Residue replacements in an antibody Fv designed against a PaaI family thioesterase

The target is a PaaI family thioesterase from Planctomycetota: MTAESTPNNPPPQRDWAQNRFATLLHLPPLEMRDGGARMEFVVEEIHLRPGGVVHGGVFATVLDTVTGYVGYIVGPPNHEVLTMQLNVNMTSTAKLGDRLIATAKALHSGRRTAVVHGELRRDDGKLLATGSATLFYVKGEISS

The starting Fv, with its heavy chain (HC) and light chain (LC) each numbered sequentially, is: VH: QVQLKQSDAELVKPGASVKISCKASGYDFTEYAMHWVKQKPEQGLDWIGYIVADDDSTKYNEKFKDKVTLTADKSSSTASMHLNSLTSEDSAVYFCKRRPSKDAYWGQGTTLTVSS VL: DILMTQSHKFMSTSVGDRVSITCKASQDISKNVAWYQQKPGRSPKVLIYSASIRDTGVPDRFTGSGSGTDFTLTISNVQSEDLTDYFCQQLYDFPFTFGVGTKLELK

Predicted complex (target, then binder):
Amino acid sequence: MTAESTPNNPPPQRDWAQNRFATLLHLPPLEMRDGGARMEFVVEEIHLRPGGVVHGGVFATVLDTVTGYVGYIVGPPNHEVLTMQLNVNMTSTAKLGDRLIATAKALHSGRRTAVVHGELRRDDGKLLATGSATLFYVKGEISS
Amino acid sequence: QVQLKQSDAELVKPGASVKISCKASGYDFTEYAMHWVKQKPEQGLDWIGYIVADDDSTKYNEKFKDKVTLTADKSSSTASMHLNSLTSEDSAVYFCKRRPSKDAYWGQGTTLTVSS
Amino acid sequence: DILMTQSHKFMSTSVGDRVSITCKASQDISKNVAWYQQKPGRSPKVLIYSASIRDTGVPDRFTGSGSGTDFTLTISNVQSEDLTDYFCQQLYDFPFTFGVGTKLELK
Repeated sequence: MTAESTPNNPPPQRDWAQNRFATLLHLPPLEMRDGGARMEFVVEEIHLRPGGVVHGGVFATVLDTVTGYVGYIVGPPNHEVLTMQLNVNMTSTAKLGDRLIATAKALHSGRRTAVVHGELRRDDGKLLATGSATLFYVKGEISS
Repeated sequence: QVQLKQSDAELVKPGASVKISCKASGYDFTEYAMHWVKQKPEQGLDWIGYIVADDDSTKYNEKFKDKVTLTADKSSSTASMHLNSLTSEDSAVYFCKRRPSKDAYWGQGTTLTVSS
Repeated sequence: DILMTQSHKFMSTSVGDRVSITCKASQDISKNVAWYQQKPGRSPKVLIYSASIRDTGVPDRFTGSGSGTDFTLTISNVQSEDLTDYFCQQLYDFPFTFGVGTKLELK
């Protein structure tokens, strides 16, 4: 996909540490890239389920985070974004010490809604999960 | 023990095509991507791309996209790089490697010589 | 493409010395750098990944440091077998580009 979404909003100015769920999971700040978002992290013990592989909920959290961030960036000004649907297909597992890279790009951005695609890959390129998010825009500031 | 054994050196004519193979052993071939790197003497290293044998997904450096095709055969645990329309600029040592850095293993290299 | 610059193609040192090889990225790549050693006629061997993590079996005298754009491979107590080529590679974004290399030579 060579087409890129044009950002409508600046990156959030909030301290990443205020993102308490991401901080709990030791997830680092996202970064903006070519009209999309990217997050990378290394799998730690806190991410594992019994059996030594990454918990599927971690994949879902990461994909929700990167897709929501893109939705906010490409959305109308003075709106908050809400996830209305998140579909996650988990295609492979990850292990302690693996470096994982989540990316997201908007497929559609309208006045009321957005559709954002996300992928989670290990640093060698292997696909671990895909995400599809339908986002809804609400006027005003939910967090303020 | 992880091993990557590459095919023998090749001497080929300009305009021809060649296949360089990389046979993996000692691990589940579908668990890790296979990356390819080109090295010319005196000019350093170029990353070519990768293939994931699990789903045949690929990524190519745009520099090589029209030159190289990557394939993987799960039944023989063999990754292959196909180079077309060879010129003297394609003369190099080509390496396969498992993953880019963590737990990386390299093949021994395959020397390709394109003689005029 | 992200350019990786190793400013010194050649560096001279003596056995027992400490030497630092540098690599600069054309943009912020966080800690997404690997360092490789390559002896003549051999395949490259990874020494350091994620800027500072030593690969299994790599001697303690090899250390990596840096974040952002500036990265350093330091070899303490240089041994004769260390007098060879060193490359950096960024692993932040495709294509995964390499520096041109630095050859470490006997003074």

All structures and outcomes here are computed predictions, and none is an experimental measurement.

Step 1 introduces LC L91H into the starting design, the initial reference. This CDR-L3 leucine hydrogen-bonds to target R99 through its backbone. The variant is predicted to bind much more strongly and becomes the reference. The histidine lies against target R99, and ring contact with the arginine may explain the gain, despite the loss of contacts elsewhere, including a salt bridge between HC D54 and target K126.

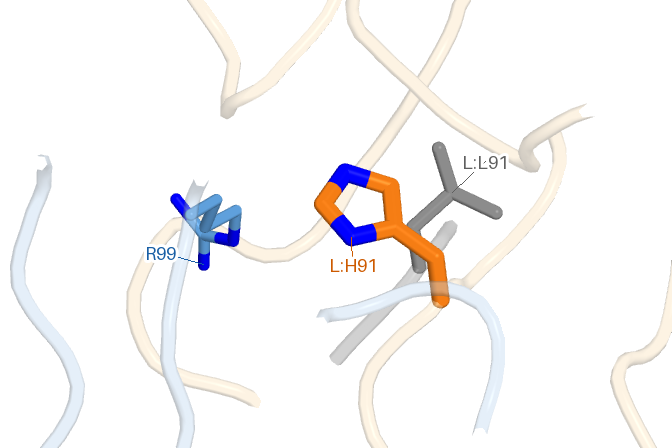
LC L91H beside target R99, with the old side chain in gray, the new one in orange and the target in blue. Only one of the repeated predictions is pictured each time, with dashes for its possible hydrogen bonds; a bond that most other predictions lack is treated as absent in the text.

Step 2, LC F94G, replaces a CDR-L3 phenylalanine resting on target G125. Here, predicted binding gets worse, and the reference stands. Glycine makes no lasting contact, and packing on target D124 passes from HC H35 to HC R99. The ring probably provides useful cover for this target loop.

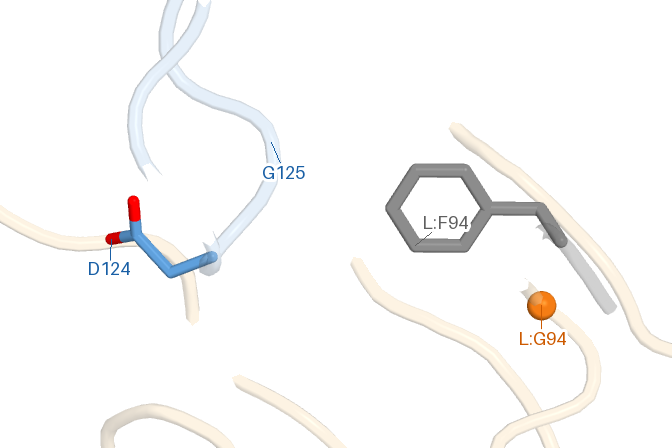
LC F94G with target D124 and G125.

Step 3, HC S101T, changes a CDR-H3 serine hydrogen-bonded to target D123. Placed in the reference, it leaves modelled binding about where it was and is not kept. Threonine makes the same bond, so its extra methyl group appears to add little.

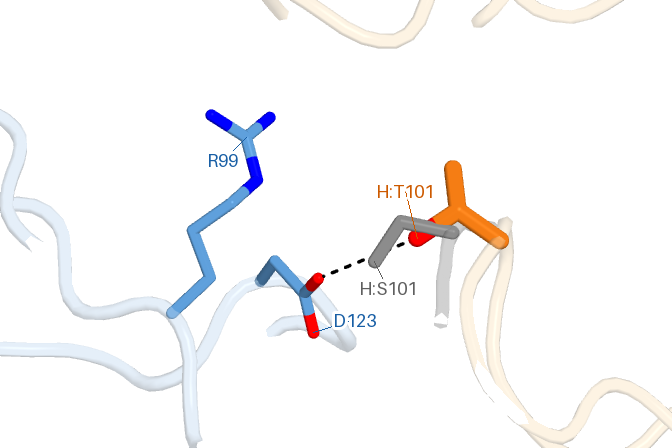
HC S101T with target R99 and D123.

Step 4, HC E31Q, neutralizes a CDR-H1 glutamate that has backbone hydrogen bonds with target R122 and K126. The variant is expected to bind less strongly and is set aside. Glutamine retains only the bond to target R122. A negative charge may help hold the loop near these two basic residues.

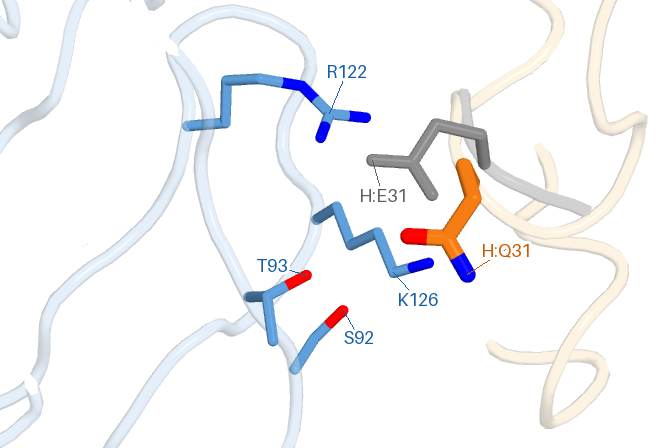
HC E31Q with target S92, T93, R122 and K126.

Step 5 is HC E31F + HC Y32F + LC Y92D. Besides the same glutamate, it replaces HC Y32, which leans on target R122, and LC Y92, which meets target R38 through packing and a backbone hydrogen bond. With this combination, computed binding gets far worse, so the reference is unchanged. The Fv cannot be placed reliably on the target, and the loss cannot be assigned to any one replacement.

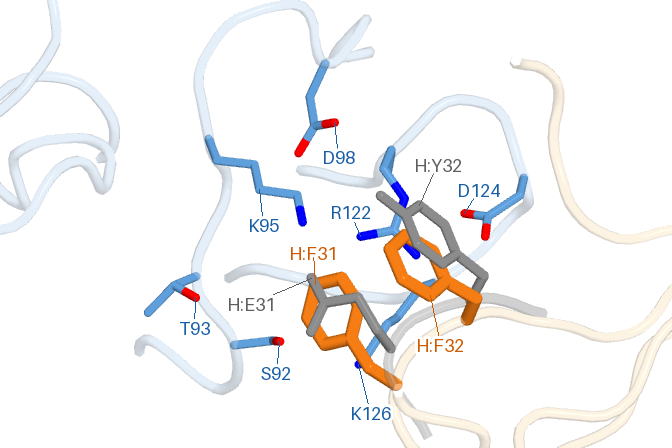
HC E31F + HC Y32F overlaid on the reference pose, near target K95, R122 and K126.

Step 6 is HC E31M + HC H35Y + HC R99K. HC E31 bonds to target R122 and K126, while HC H35 touches target D124 and hydrogen-bonds to its backbone. HC R99 forms salt bridges with target D98 and D123 but lies near the like-charged target R122. In the reference, these replacements shift predicted binding very unfavorably and are dropped. No dependable pose emerges. Crowding of target D124 by the larger tyrosine is one possible, untested cause.

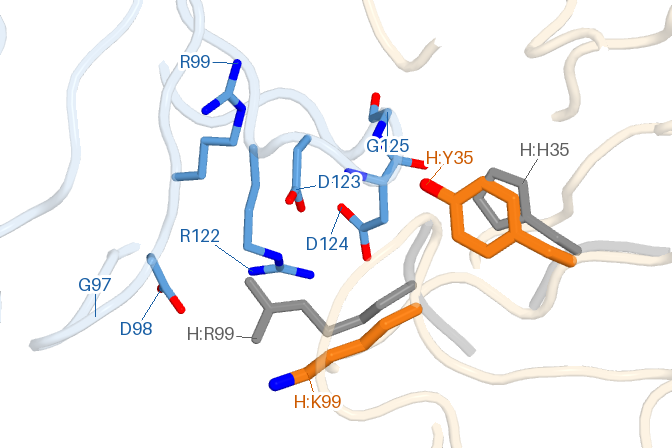
HC H35Y + HC R99K overlaid on the reference pose, near target D98, R122, D123 and D124.

Step 7, LC D28E, lengthens a CDR-L1 aspartate with no persistent target contact. The variant is predicted to bind about as strongly and is not adopted. Glutamate also finds no partner, which probably explains the indifference.

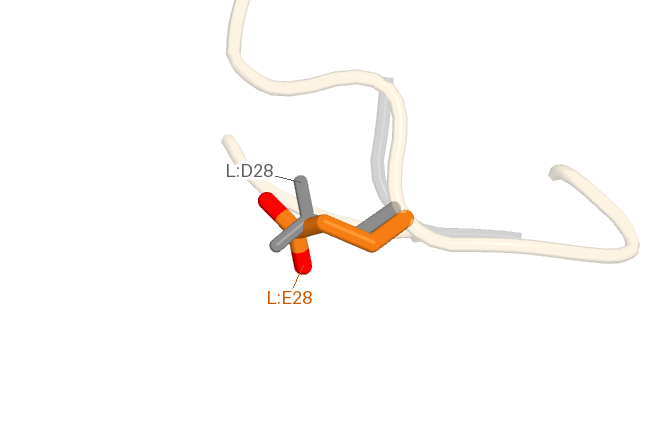
LC D28E, with the reference overlaid on the new pose and no target residue close enough to draw.

Step 8 is HC Y32L + HC Y50R + LC F94H. HC Y32 contacts target R122, while HC Y50 and LC F94 both rest on target G125, the tyrosine also hydrogen-bonding to its backbone. For this set, modelled binding gets much worse, and the reference stays. The pose is too uncertain to reveal new contacts. Changing three aromatic residues at once plausibly removes too much packing, although their separate effects are unknown.

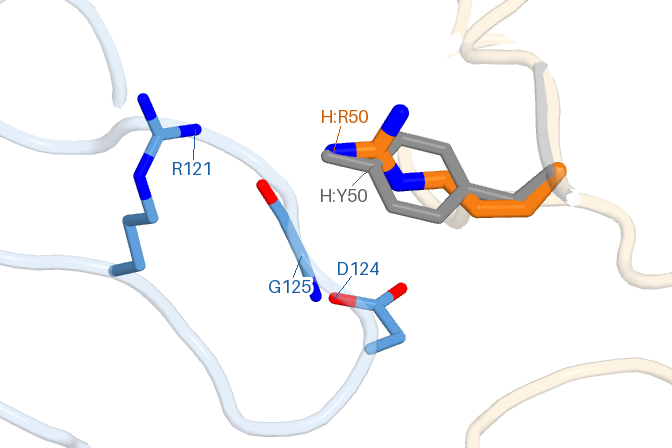
HC Y50R overlaid on the reference pose, near target R121, D124 and G125.

Step 9 is HC V52F + LC H91V + LC D93N. HC V52 in CDR-H2 sits against target K126, LC H91 sits against target R99, and LC D93 has no regular partner. Added to the reference, they move computed binding sharply downward and are discarded. The variant has no well-defined binding position. Losing the histidine that helped in step 1 may contribute, as may the bulk of phenylalanine.

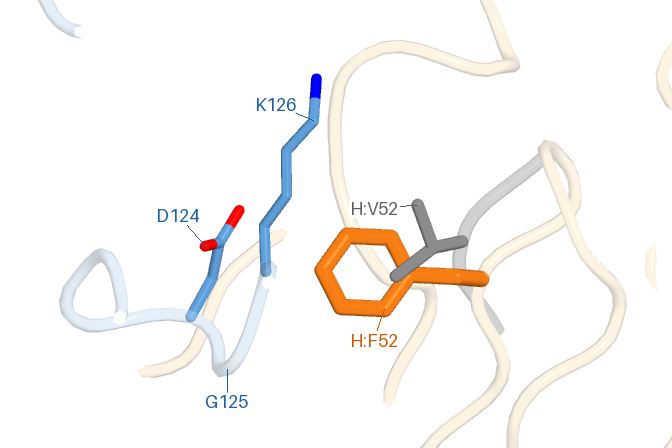
HC V52F with target D124, G125 and K126.

Step 10 is HC K102R + LC D28N + LC N32R. HC K102 touches target G97, LC D28 lacks a stable contact, and LC N32 in CDR-L1 hydrogen-bonds to target E40 and R99. The variant is expected to bind less strongly and is not retained. HC R102 bonds to the target G97 backbone and pairs with target D98, while HC R99 loses that partner and HC S101 loses target D123. LC R32 bridges to target E40 but presses against target R99. Repulsion and displaced contacts may outweigh the new salt bridges.

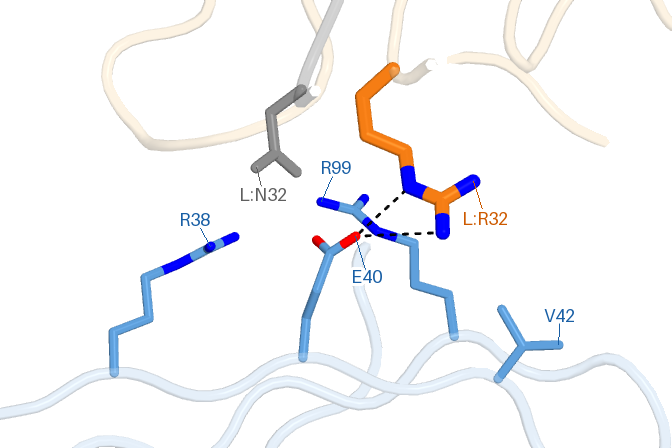
LC N32R with target R38, E40, V42 and R99.

Step 11, HC Y32Q, changes only the CDR-H1 tyrosine lying on target R122. In this case, predicted binding gets far worse, and the tyrosine is kept. The modelled complex is too unreliable to show what glutamine touches, but a flexible amide is presumably a poor substitute for a ring against arginine.

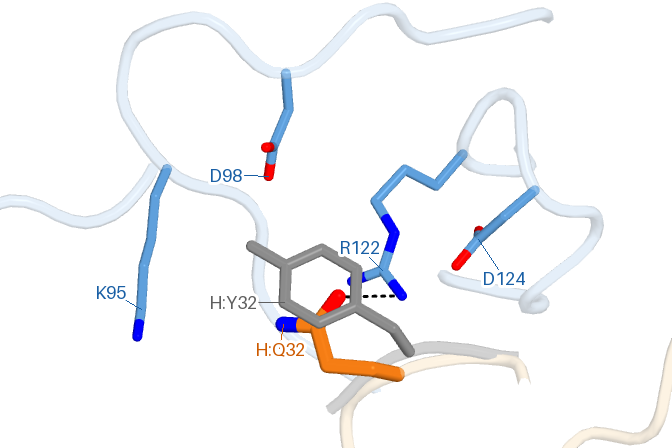
HC Y32Q with target K95, D98, R122 and D124.

Step 12, HC Y32S, puts serine at the same contact with target R122. Introduced into the reference, it shifts predicted binding unfavorably and is rejected. Serine only grazes target R122 and D124, and HC E31 loses its backbone bond to target K126. Both single replacements suggest that the ring matters, though the contacts do not explain why serine costs less than glutamine.

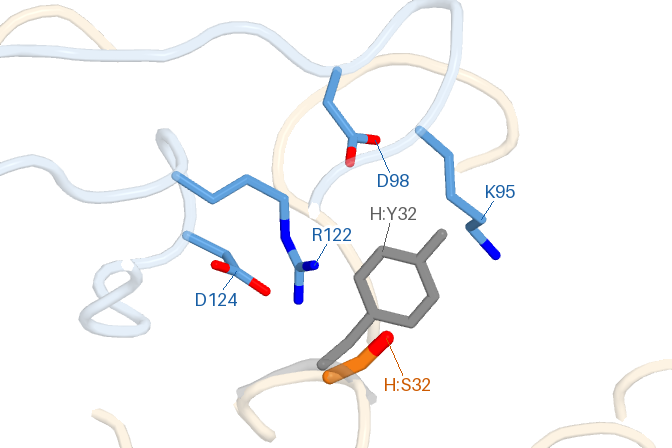
HC Y32S with target K95, D98, R122 and D124.

Step 13 is HC R99N + HC A104P + LC N32W. HC R99 pairs with target D98 and D123 close to target R122, HC A104 has no consistent contact, and LC N32 bonds to target E40 and R99. The variant is predicted to bind more strongly and becomes the reference. LC W32 keeps a hydrogen bond to target E40 and spreads across target E40, V42 and R99. Neither new HC residue engages the target, and HC S101 loses its bond to target D123. Meanwhile, HC E31 gains a salt bridge to target K126, and LC Y92 a backbone bond to target R99. The broad indole and reduced repulsion near target R122 may both help, but neither is tested alone.

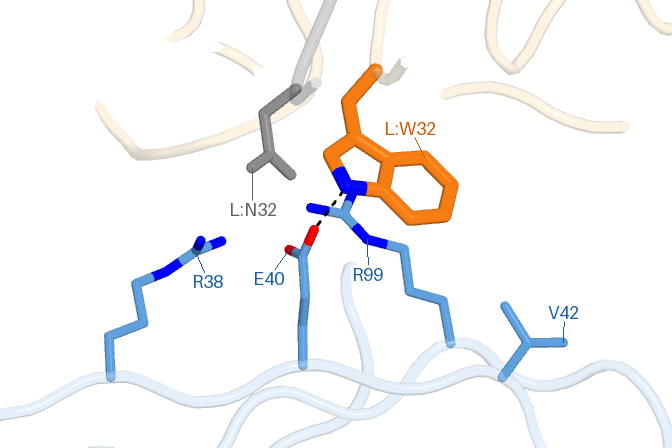
LC N32W with target R38, E40, V42 and R99.

Step 14 is HC V52I + LC Q27L + LC S30K. HC V52 contacts target K126, LC Q27 has no settled partner, and LC S30 just brushes target E40. With these three, computed binding gets better, and all enter the reference. HC I52 stays against target K126, LC L27 lightly touches target R33, and LC K30 forms salt bridges with target E31 and E40. LC F94 regains contact with target G125, while LC D93 approaches the like-charged target D34. A lysine between two glutamates is a plausible source of the gain, though its share is unresolved.

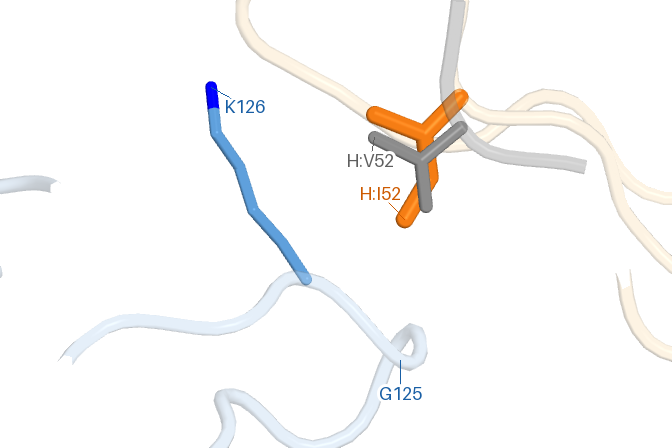
HC V52I with target G125 and K126.

Step 15 is HC I52E + LC Y92F + LC F94K. HC I52 rests on target K126 and LC F94 on target G125. LC Y92 hydrogen-bonds to target E31, lies against target R33, R38 and E40, and has backbone bonds with target R38 and R99. Placed in the reference, the set shifts modelled binding very unfavorably and is not carried forward. HC E52 pairs with target R121, LC F92 contacts only target R33, and LC K94 finds no steady partner. Some contacts appear elsewhere, but HC E31, HC Y50 and LC K30 lose bonds to target K126, G125 and E40, respectively. Together, the added charges and missing hydroxyl may reseat the Fv in a poorer position.

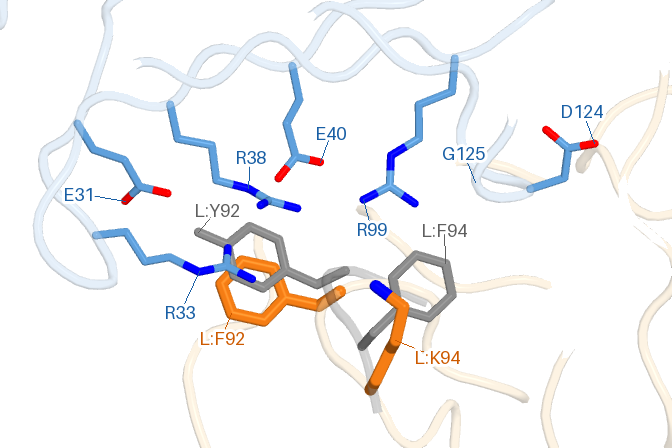
LC Y92F + LC F94K with target residues including E31, R33, R38 and G125.

The best design is the reference from step 14, which is predicted to bind far more strongly than the start. It carries HC V52I + HC R99N + HC A104P + LC Q27L + LC S30K + LC N32W + LC L91H: VH: QVQLKQSDAELVKPGASVKISCKASGYDFTEYAMHWVKQKPEQGLDWIGYIIADDDSTKYNEKFKDKVTLTADKSSSTASMHLNSLTSEDSAVYFCKRNPSKDPYWGQGTTLTVSS VL: DILMTQSHKFMSTSVGDRVSITCKASLDIKKWVAWYQQKPGRSPKVLIYSASIRDTGVPDRFTGSGSGTDFTLTISNVQSEDLTDYFCQQHYDFPFTFGVGTKLELK

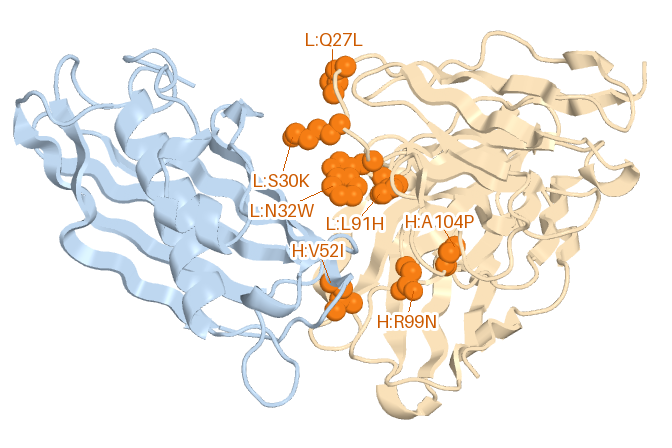
The whole final complex, with the target in pale blue, the Fv in pale orange and side chains that differ from the start as orange spheres.

Around target E31, R38, E40 and R99, the predictions favor rings that can also form hydrogen bonds. Histidine at LC 91 has the clearest support because its gain comes from a single replacement. Tryptophan at LC 32 and tyrosine at LC 92 cover the same surface, and lysine at LC 30 pairs with its two glutamates, although these three are tested only in combinations.

Along target R122 to K126, the predictions favor tyrosine at HC 32, glutamate at HC 31 and phenylalanine at LC 94, each supported by single replacements. HC A33, H35, Y50 and P100 pack around target D124 and G125 in the best design, and a branched aliphatic residue at HC 52 meets target K126. The predictions disfavor removing the rings at HC 32 and LC 94 or neutralizing HC 31. Less certainly, they disfavor new charges at HC 50, HC 52 and LC 94, and an arginine at LC 32 beside target R99. Salt bridges alone are a poor guide here, since predicted binding improves in a step that removes those of HC R99 and worsens in steps that create others.